Q: The target is PTS sugar transporter subunit IIA from a Bacillota bacterium, possibly just one domain of it: MIKVANYISLDRVFLFEEEKDKDTIIRKLCESIALSENITHPQKFTEDILKREKIMSTGIGLGIAIPHTKSEHVKDITIALGVSPSGIEWESLDGKPVHFIVMIAANVSQHNDYLKILAKVALVLKSEKKRNLLIHAGSPKAIYEVFSTL

The starting binder is a nanobody: QVQLVESGGGLVQPGGSLRLSCAASGFTLSSYNVGWFRQDPGKEREFVAALTSIYGKPAYADSVKGRFTISRDNAKNTLYLQMNNPKPEDTAVYYCARLNDDIPDIDPSFYDYWGQGTQVTVSS

Here is the predicted structure of the unmutated complex.
Amino acid sequence: MIKVANYISLDRVFLFEEEKDKDTIIRKLCESIALSENITHPQKFTEDILKREKIMSTGIGLGIAIPHTKSEHVKDITIALGVSPSGIEWESLDGKPVHFIVMIAANVSQHNDYLKILAKVALVLKSEKKRNLLIHAGSPKAIYEVFSTL
Amino acid sequence: QVQLVESGGGLVQPGGSLRLSCAASGFTLSSYNVGWFRQDPGKEREFVAALTSIYGKPAYADSVKGRFTISRDNAKNTLYLQMNNPKPEDTAVYYCARLNDDIPDIDPSFYDYWGQGTQVTVSS
Repeated sequence: MIKVANYISLDRVFLFEEEKDKDTIIRKLCESIALSENITHPQKFTEDILKREKIMSTGIGLGIAIPHTKSEHVKDITIALGVSPSGIEWESLDGKPVHFIVMIAANVSQHNDYLKILAKVALVLKSEKKRNLLIHAGSPKAIYEVFSTL
Repeated sequence: QVQLVESGGGLVQPGGSLRLSCAASGFTLSSYNVGWFRQDPGKEREFVAALTSIYGKPAYADSVKGRFTISRDNAKNTLYLQMNNPKPEDTAVYYCARLNDDIPDIDPSFYDYWGQGTQVTVSS
């Protein structure tokens, strides 16, 4: 059984109240993941995330973006989470701002687990109730608690 | 049964054009993320272009942007790749592929169905 909470820690959860720049937000989330012991080459990991995002936006609708990579520079799945109550321009596929950013780093061998985590994250964020809780949470700890039950 | 069949490959001159077709059966093309990949002998498949199911937005690899156009004809359930101003480095076997996930991607490992490919050769 995949529990998303196993891959998130409080120090990788962010509330973005003032920051509006997509590149800056991606780099901050990458930095938080790279502080874990799971990233063997922080700069290459960040380049992998940015390269993937440049080709095709991971903004999939409902205010959700899922910047991600499967990389040899990642030892094990590691997740960072950001919430932006005011929204961020992400070139989303639906043309709307992003409010919920879930960054997923995975090893090249973890494709099936990666897909299960994506499905669970999407299920949580399809809930309007959960989205409202996240938008109004007011702190990284409160945001983390929404995801701790996954 | 899901099936993808590429056609339209062949020899093309630099500055010319070529249109690849991918006939889909066993599923509705517009309901899935679909794309074109290419492969040199001995190398991994490389992303060329994709068309998202929900919003119909195209995405292109930097190497082909501005020269290639992905499109579909829903009535014929067919995906196309229009190759304008091809270069020798575009020489490859071209594959049509379907992704069985709501999140479109450039990584070939996310695509669950593939055609058999069609050879494109760009003469010098």

Where do they meet?

A: The target site combines helix residues (R52, I55, H111, Y114, L115, L118, A119, A122, K126), strand residues (H68, K70) and loop residues (M56, I60, G61, L93, D94). The nanobody, numbered sequentially rather than by an antibody scheme, meets it through CDR3, CDR2 and a little framework. Every structure and outcome here is computed, not measured.

Q: The first variant is P104->N/S109->T, both in CDR3. P104 rests on target M56 and L93, with a backbone hydrogen bond to R52, and S109 hydrogen-bonds to target K70. What happens?

A: Predicted binding is essentially unchanged, so the start remains the running best. N104 keeps proline's contacts, adding target I60 and a hydrogen bond to the S57 backbone. T109 trades the K70 bond for contact with L115. Gains and losses may cancel.

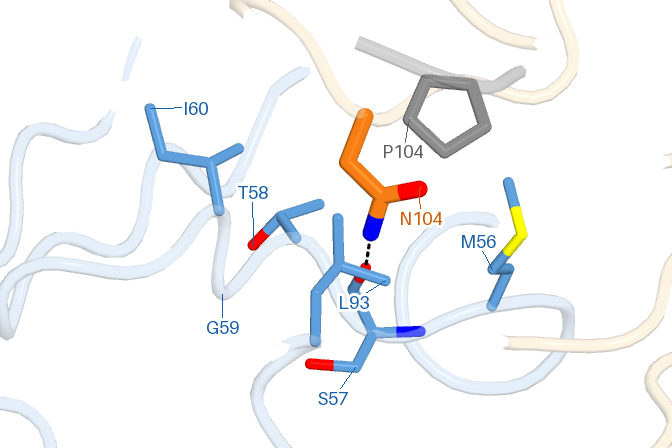
P104->N near target M56, S57, I60 and L93, with the old side chain gray, the new one orange and target residues blue. The close-ups each come from a single predicted structure, whose polar contacts are dashed; the text counts only contacts that most of the models share.

Q: A50 in CDR2 only grazes target M56. What about A50->R?

A: It is predicted to be very harmful. The complex cannot be modelled reliably, but a long, charged side chain probably fits poorly beside this nonpolar patch.

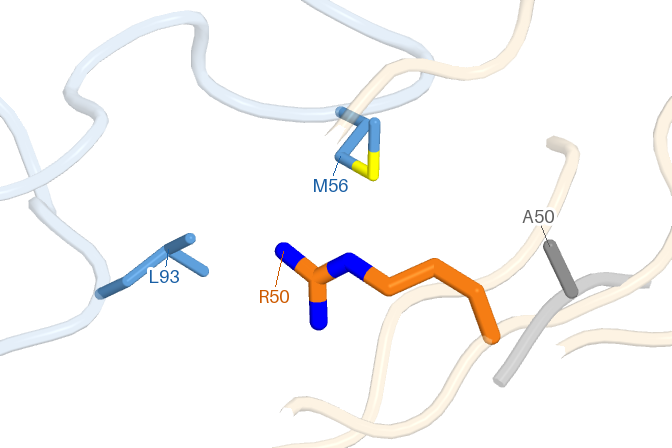
A50->R near target M56 and L93.

Q: A59, also in CDR2, lies against target M56. How does A59->V fare?

A: Predicted binding is reduced, and the binder's placement becomes uncertain. Valine is still nonpolar, so its branched bulk may be the difficulty.

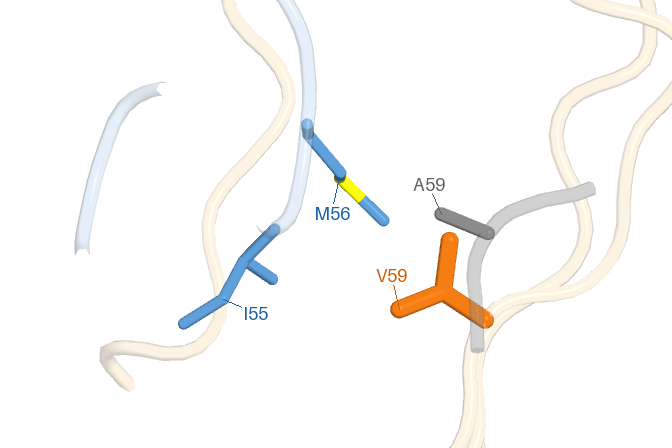
A59->V near target I55 and M56.

Q: And A59->V/F110->L, which also replaces the CDR3 ring resting on target Y114?

A: The pair is predicted to destabilize the complex, with no dependable model of the contacts. Since A59->V is unfavorable alone, the leucine's own effect is unclear.

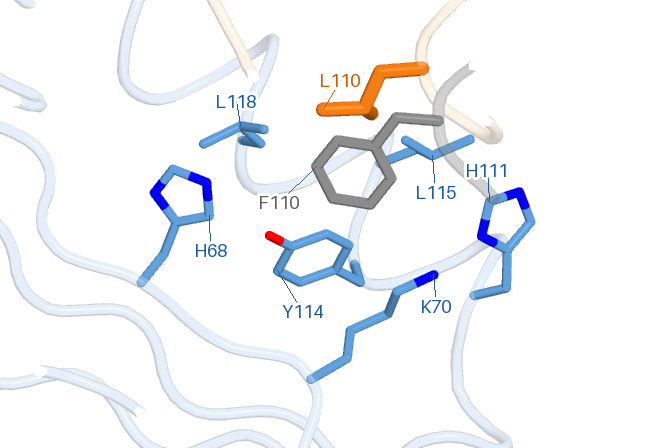
F110->L near target H111, Y114, L115 and L118.

Q: D105 in CDR3 forms a salt bridge with target R52 and a hydrogen bond with H68. What does D105->G do?

A: Predicted binding is sharply reduced. No trustworthy arrangement emerges, but glycine can make neither side-chain interaction and may also loosen the loop.

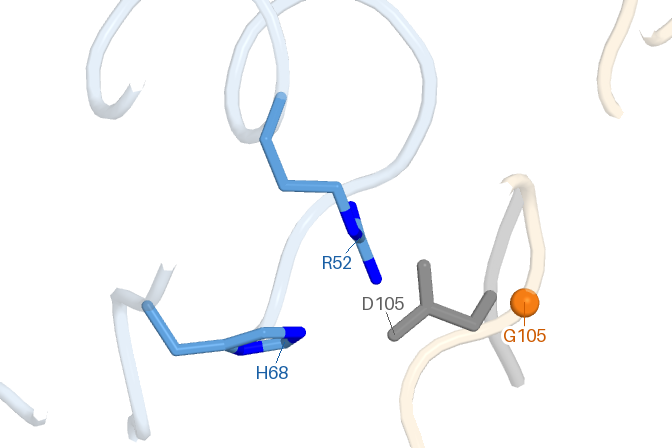
D105->G near target R52 and H68, with the variant laid onto the earlier design's pose.

Q: K57 in CDR2 just brushes target S92 and L93. What follows from K57->L?

A: The change is predicted to be harmful, and leucine's contacts are uncertain. Lysine's light touch doesn't explain this, though a charged tip may suit the polar surroundings better.

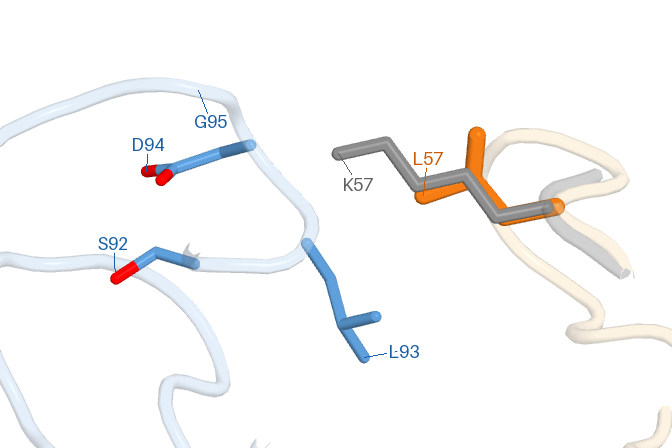
K57->L near target S92, L93 and D94, with the variant laid onto the earlier design's pose.

Q: I54 in CDR2 has no lasting contact with the target. What about I54->K?

A: It is predicted to be helpful, and this variant becomes the running best. The lysine has no lasting contact either, although binder S109 now touches and hydrogen-bonds to target H111. The effect is presumably indirect, and the local contacts don't explain it.

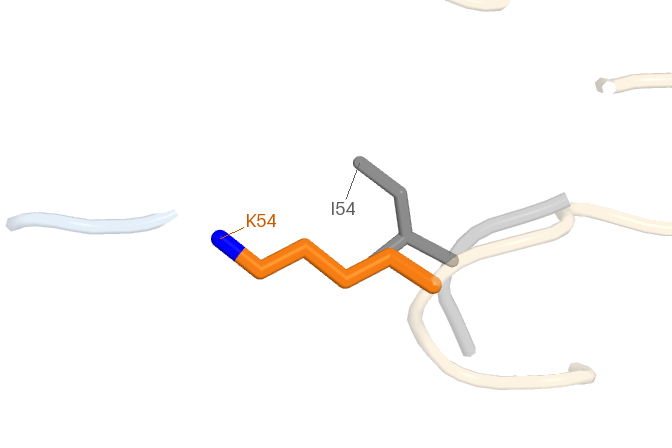
I54->K, with no target residue close enough to be drawn.

Q: Its neighbor Y55 sits against target L93 and D94. How does Y55->K compare with the running best?

A: Predicted binding is reduced. K55 finds no steady partner, despite the acidic D94. Binder K57 also loses target L93, and binder I106 loses M56. The ring probably supplies a broad packing surface that flexible lysine cannot.

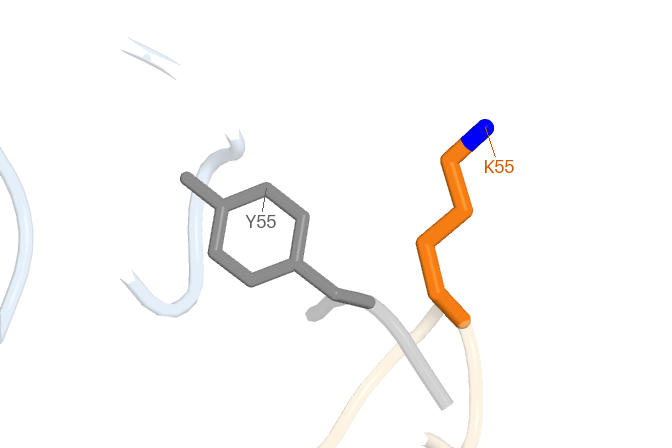
Y55->K, with the old binder laid onto the new pose and no target residue close enough to be drawn.

Q: What does D105->N do to the aspartate that holds target R52 and H68?

A: It is predicted to destabilize the complex, and the geometry is unreliable. Asparagine has a similar size and can hydrogen-bond, but is neutral. Together with the glycine result, this suggests that the negative charge facing R52 matters.

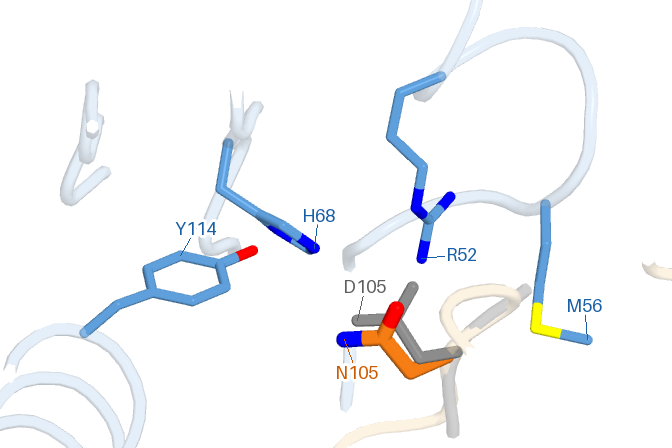
D105->N near target R52, M56, H68 and Y114.

Q: In the running best, S109 hydrogen-bonds to target K70 and H111 and also leans on H111. What about S109->Y?

A: Predicted binding is improved, so Y109 joins K54 in the running best. Tyrosine gives up serine's hydrogen bonds, but lies against target H111 and L115 and hydrogen-bonds to N112. Its ring likely covers more of this helix than a small side chain can.

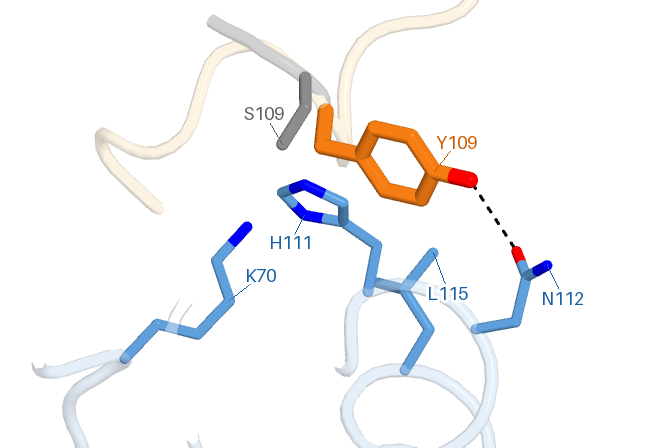
S109->Y near target K70, H111, N112 and L115.

Q: F110 now contacts target Y114, L115 and L118. How does F110->K fare?

A: The change is predicted to be harmless, but without a clear gain it is not carried forward. K110 loses Y114 and keeps both leucines, while binder K57 gains a hydrogen bond to the target S92 backbone. Lysine's hydrocarbon stem may partly stand in for the ring.

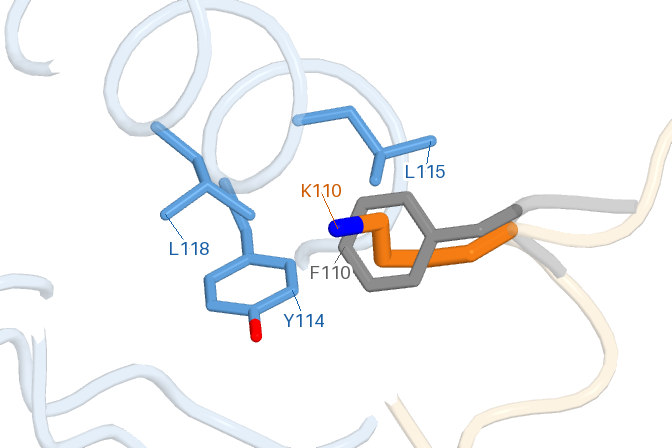
F110->K near target Y114, L115 and L118.

Q: What happens with Y55->L, at the CDR2 tyrosine touching target L93 and D94?

A: It is predicted to be harmful. Leucine touches the same residues, so the list of partners doesn't explain the loss. As with lysine, the missing flat aromatic face is a plausible cause.

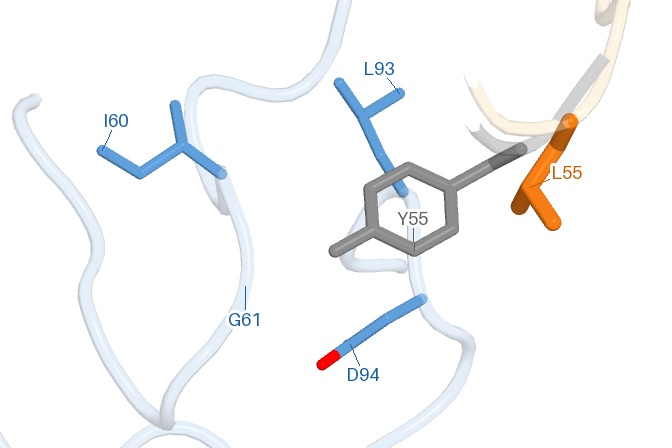
Y55->L near target I60, G61, L93 and D94.

Q: D107 in CDR3 makes a salt bridge with target K70. And D107->V?

A: It is predicted to destabilize the complex severely. The binder has no well-defined position, but valine would leave K70 without its charged partner, a likely cost.

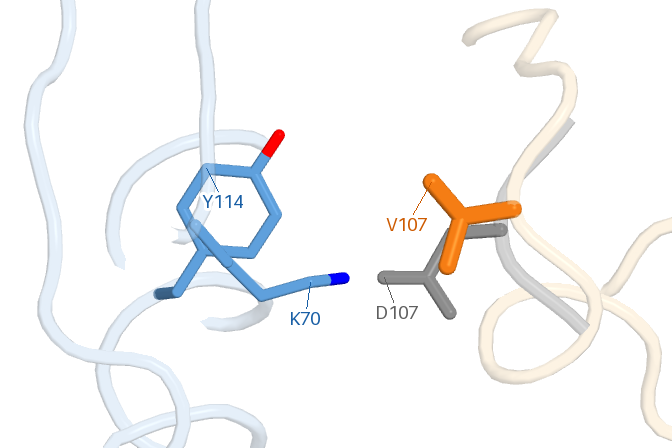
D107->V near target K70 and Y114.

Q: Y55->W/P58->T changes CDR2 twice. Y55 contacts target L93 and D94, while P58 has no persistent partner. What results?

A: The pair is predicted to stabilize the complex and becomes the running best. W55 keeps L93 and D94 and extends to target I60 and G61. T58 stays clear of the target, and binder T52 loses L93. A larger ring bridging these target loops is a plausible reason, but threonine could also alter the shape of CDR2, so neither change earns the credit alone.

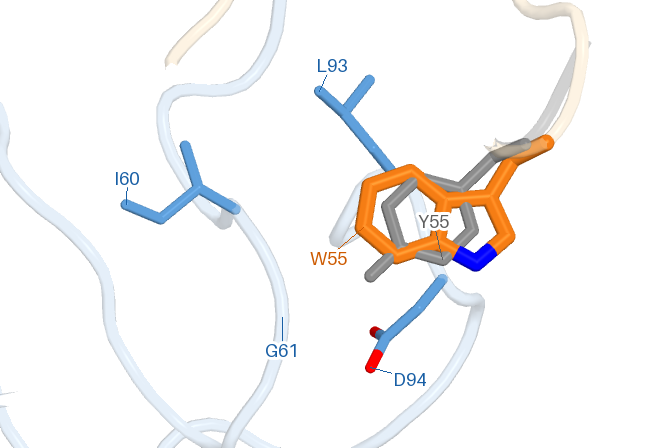
Y55->W near target I60, G61, L93 and D94.

Q: In the running best, D102 in CDR3 forms a salt bridge with target K126. What about D102->P?

A: Predicted binding is greatly reduced. Proline makes no sustained contact, and other pairings shift. Binder I103 exchanges target A122 for I66, and binder P104 gains a backbone hydrogen bond to R52. Binder W55 loses target G61, and binder I106 loses M56. Both the missing charge and proline's backbone constraint may contribute.

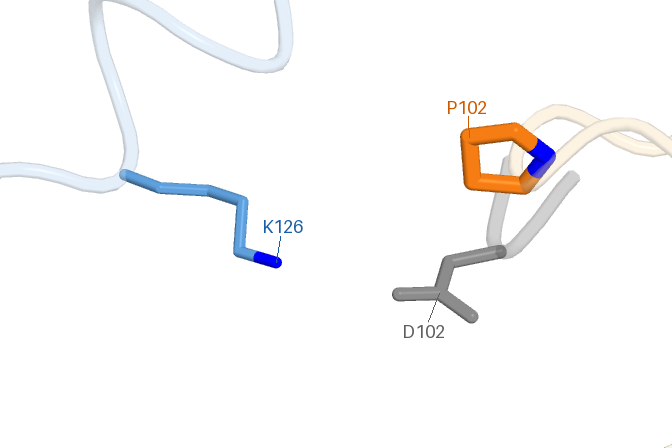
D102->P near target K126.

Q: Which design is best overall?

A: It carries I54->K/Y55->W/P58->T/S109->Y. Its predicted binding is much improved over the start, and its interface is modelled with confidence: QVQLVESGGGLVQPGGSLRLSCAASGFTLSSYNVGWFRQDPGKEREFVAALTSKWGKTAYADSVKGRFTISRDNAKNTLYLQMNNPKPEDTAVYYCARLNDDIPDIDPYFYDYWGQGTQVTVSS

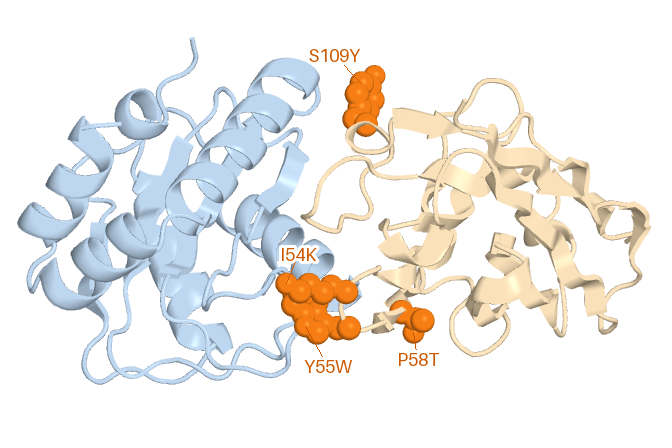
The whole final complex, with the target pale blue, the binder pale orange and side chains that differ from the start as orange spheres.

Q: What does this target want from a binder?

A: The predictions favor acidic CDR3 residues facing its basic ones: binder D102 with target K126, D105 with R52 and H68, and D107 with K70. They also favor a large aromatic at binder position 55, over target I60, G61, L93 and D94, and tyrosine at 109 against target H111.

Binder F47, I103, P104 and I106 supply packing around target I55, M56, I60 and L93, though only P104 is varied among them. Binder F110 covers target Y114, L115 and L118, yet lysine is tolerated there. Lysine is also favored at binder positions 54 and 57, for unclear reasons, while T58 is supported only alongside W55.

The predictions argue against removing those CDR3 acids, replacing the ring at 55 with leucine or lysine, or enlarging binder A50 or A59 beside target M56.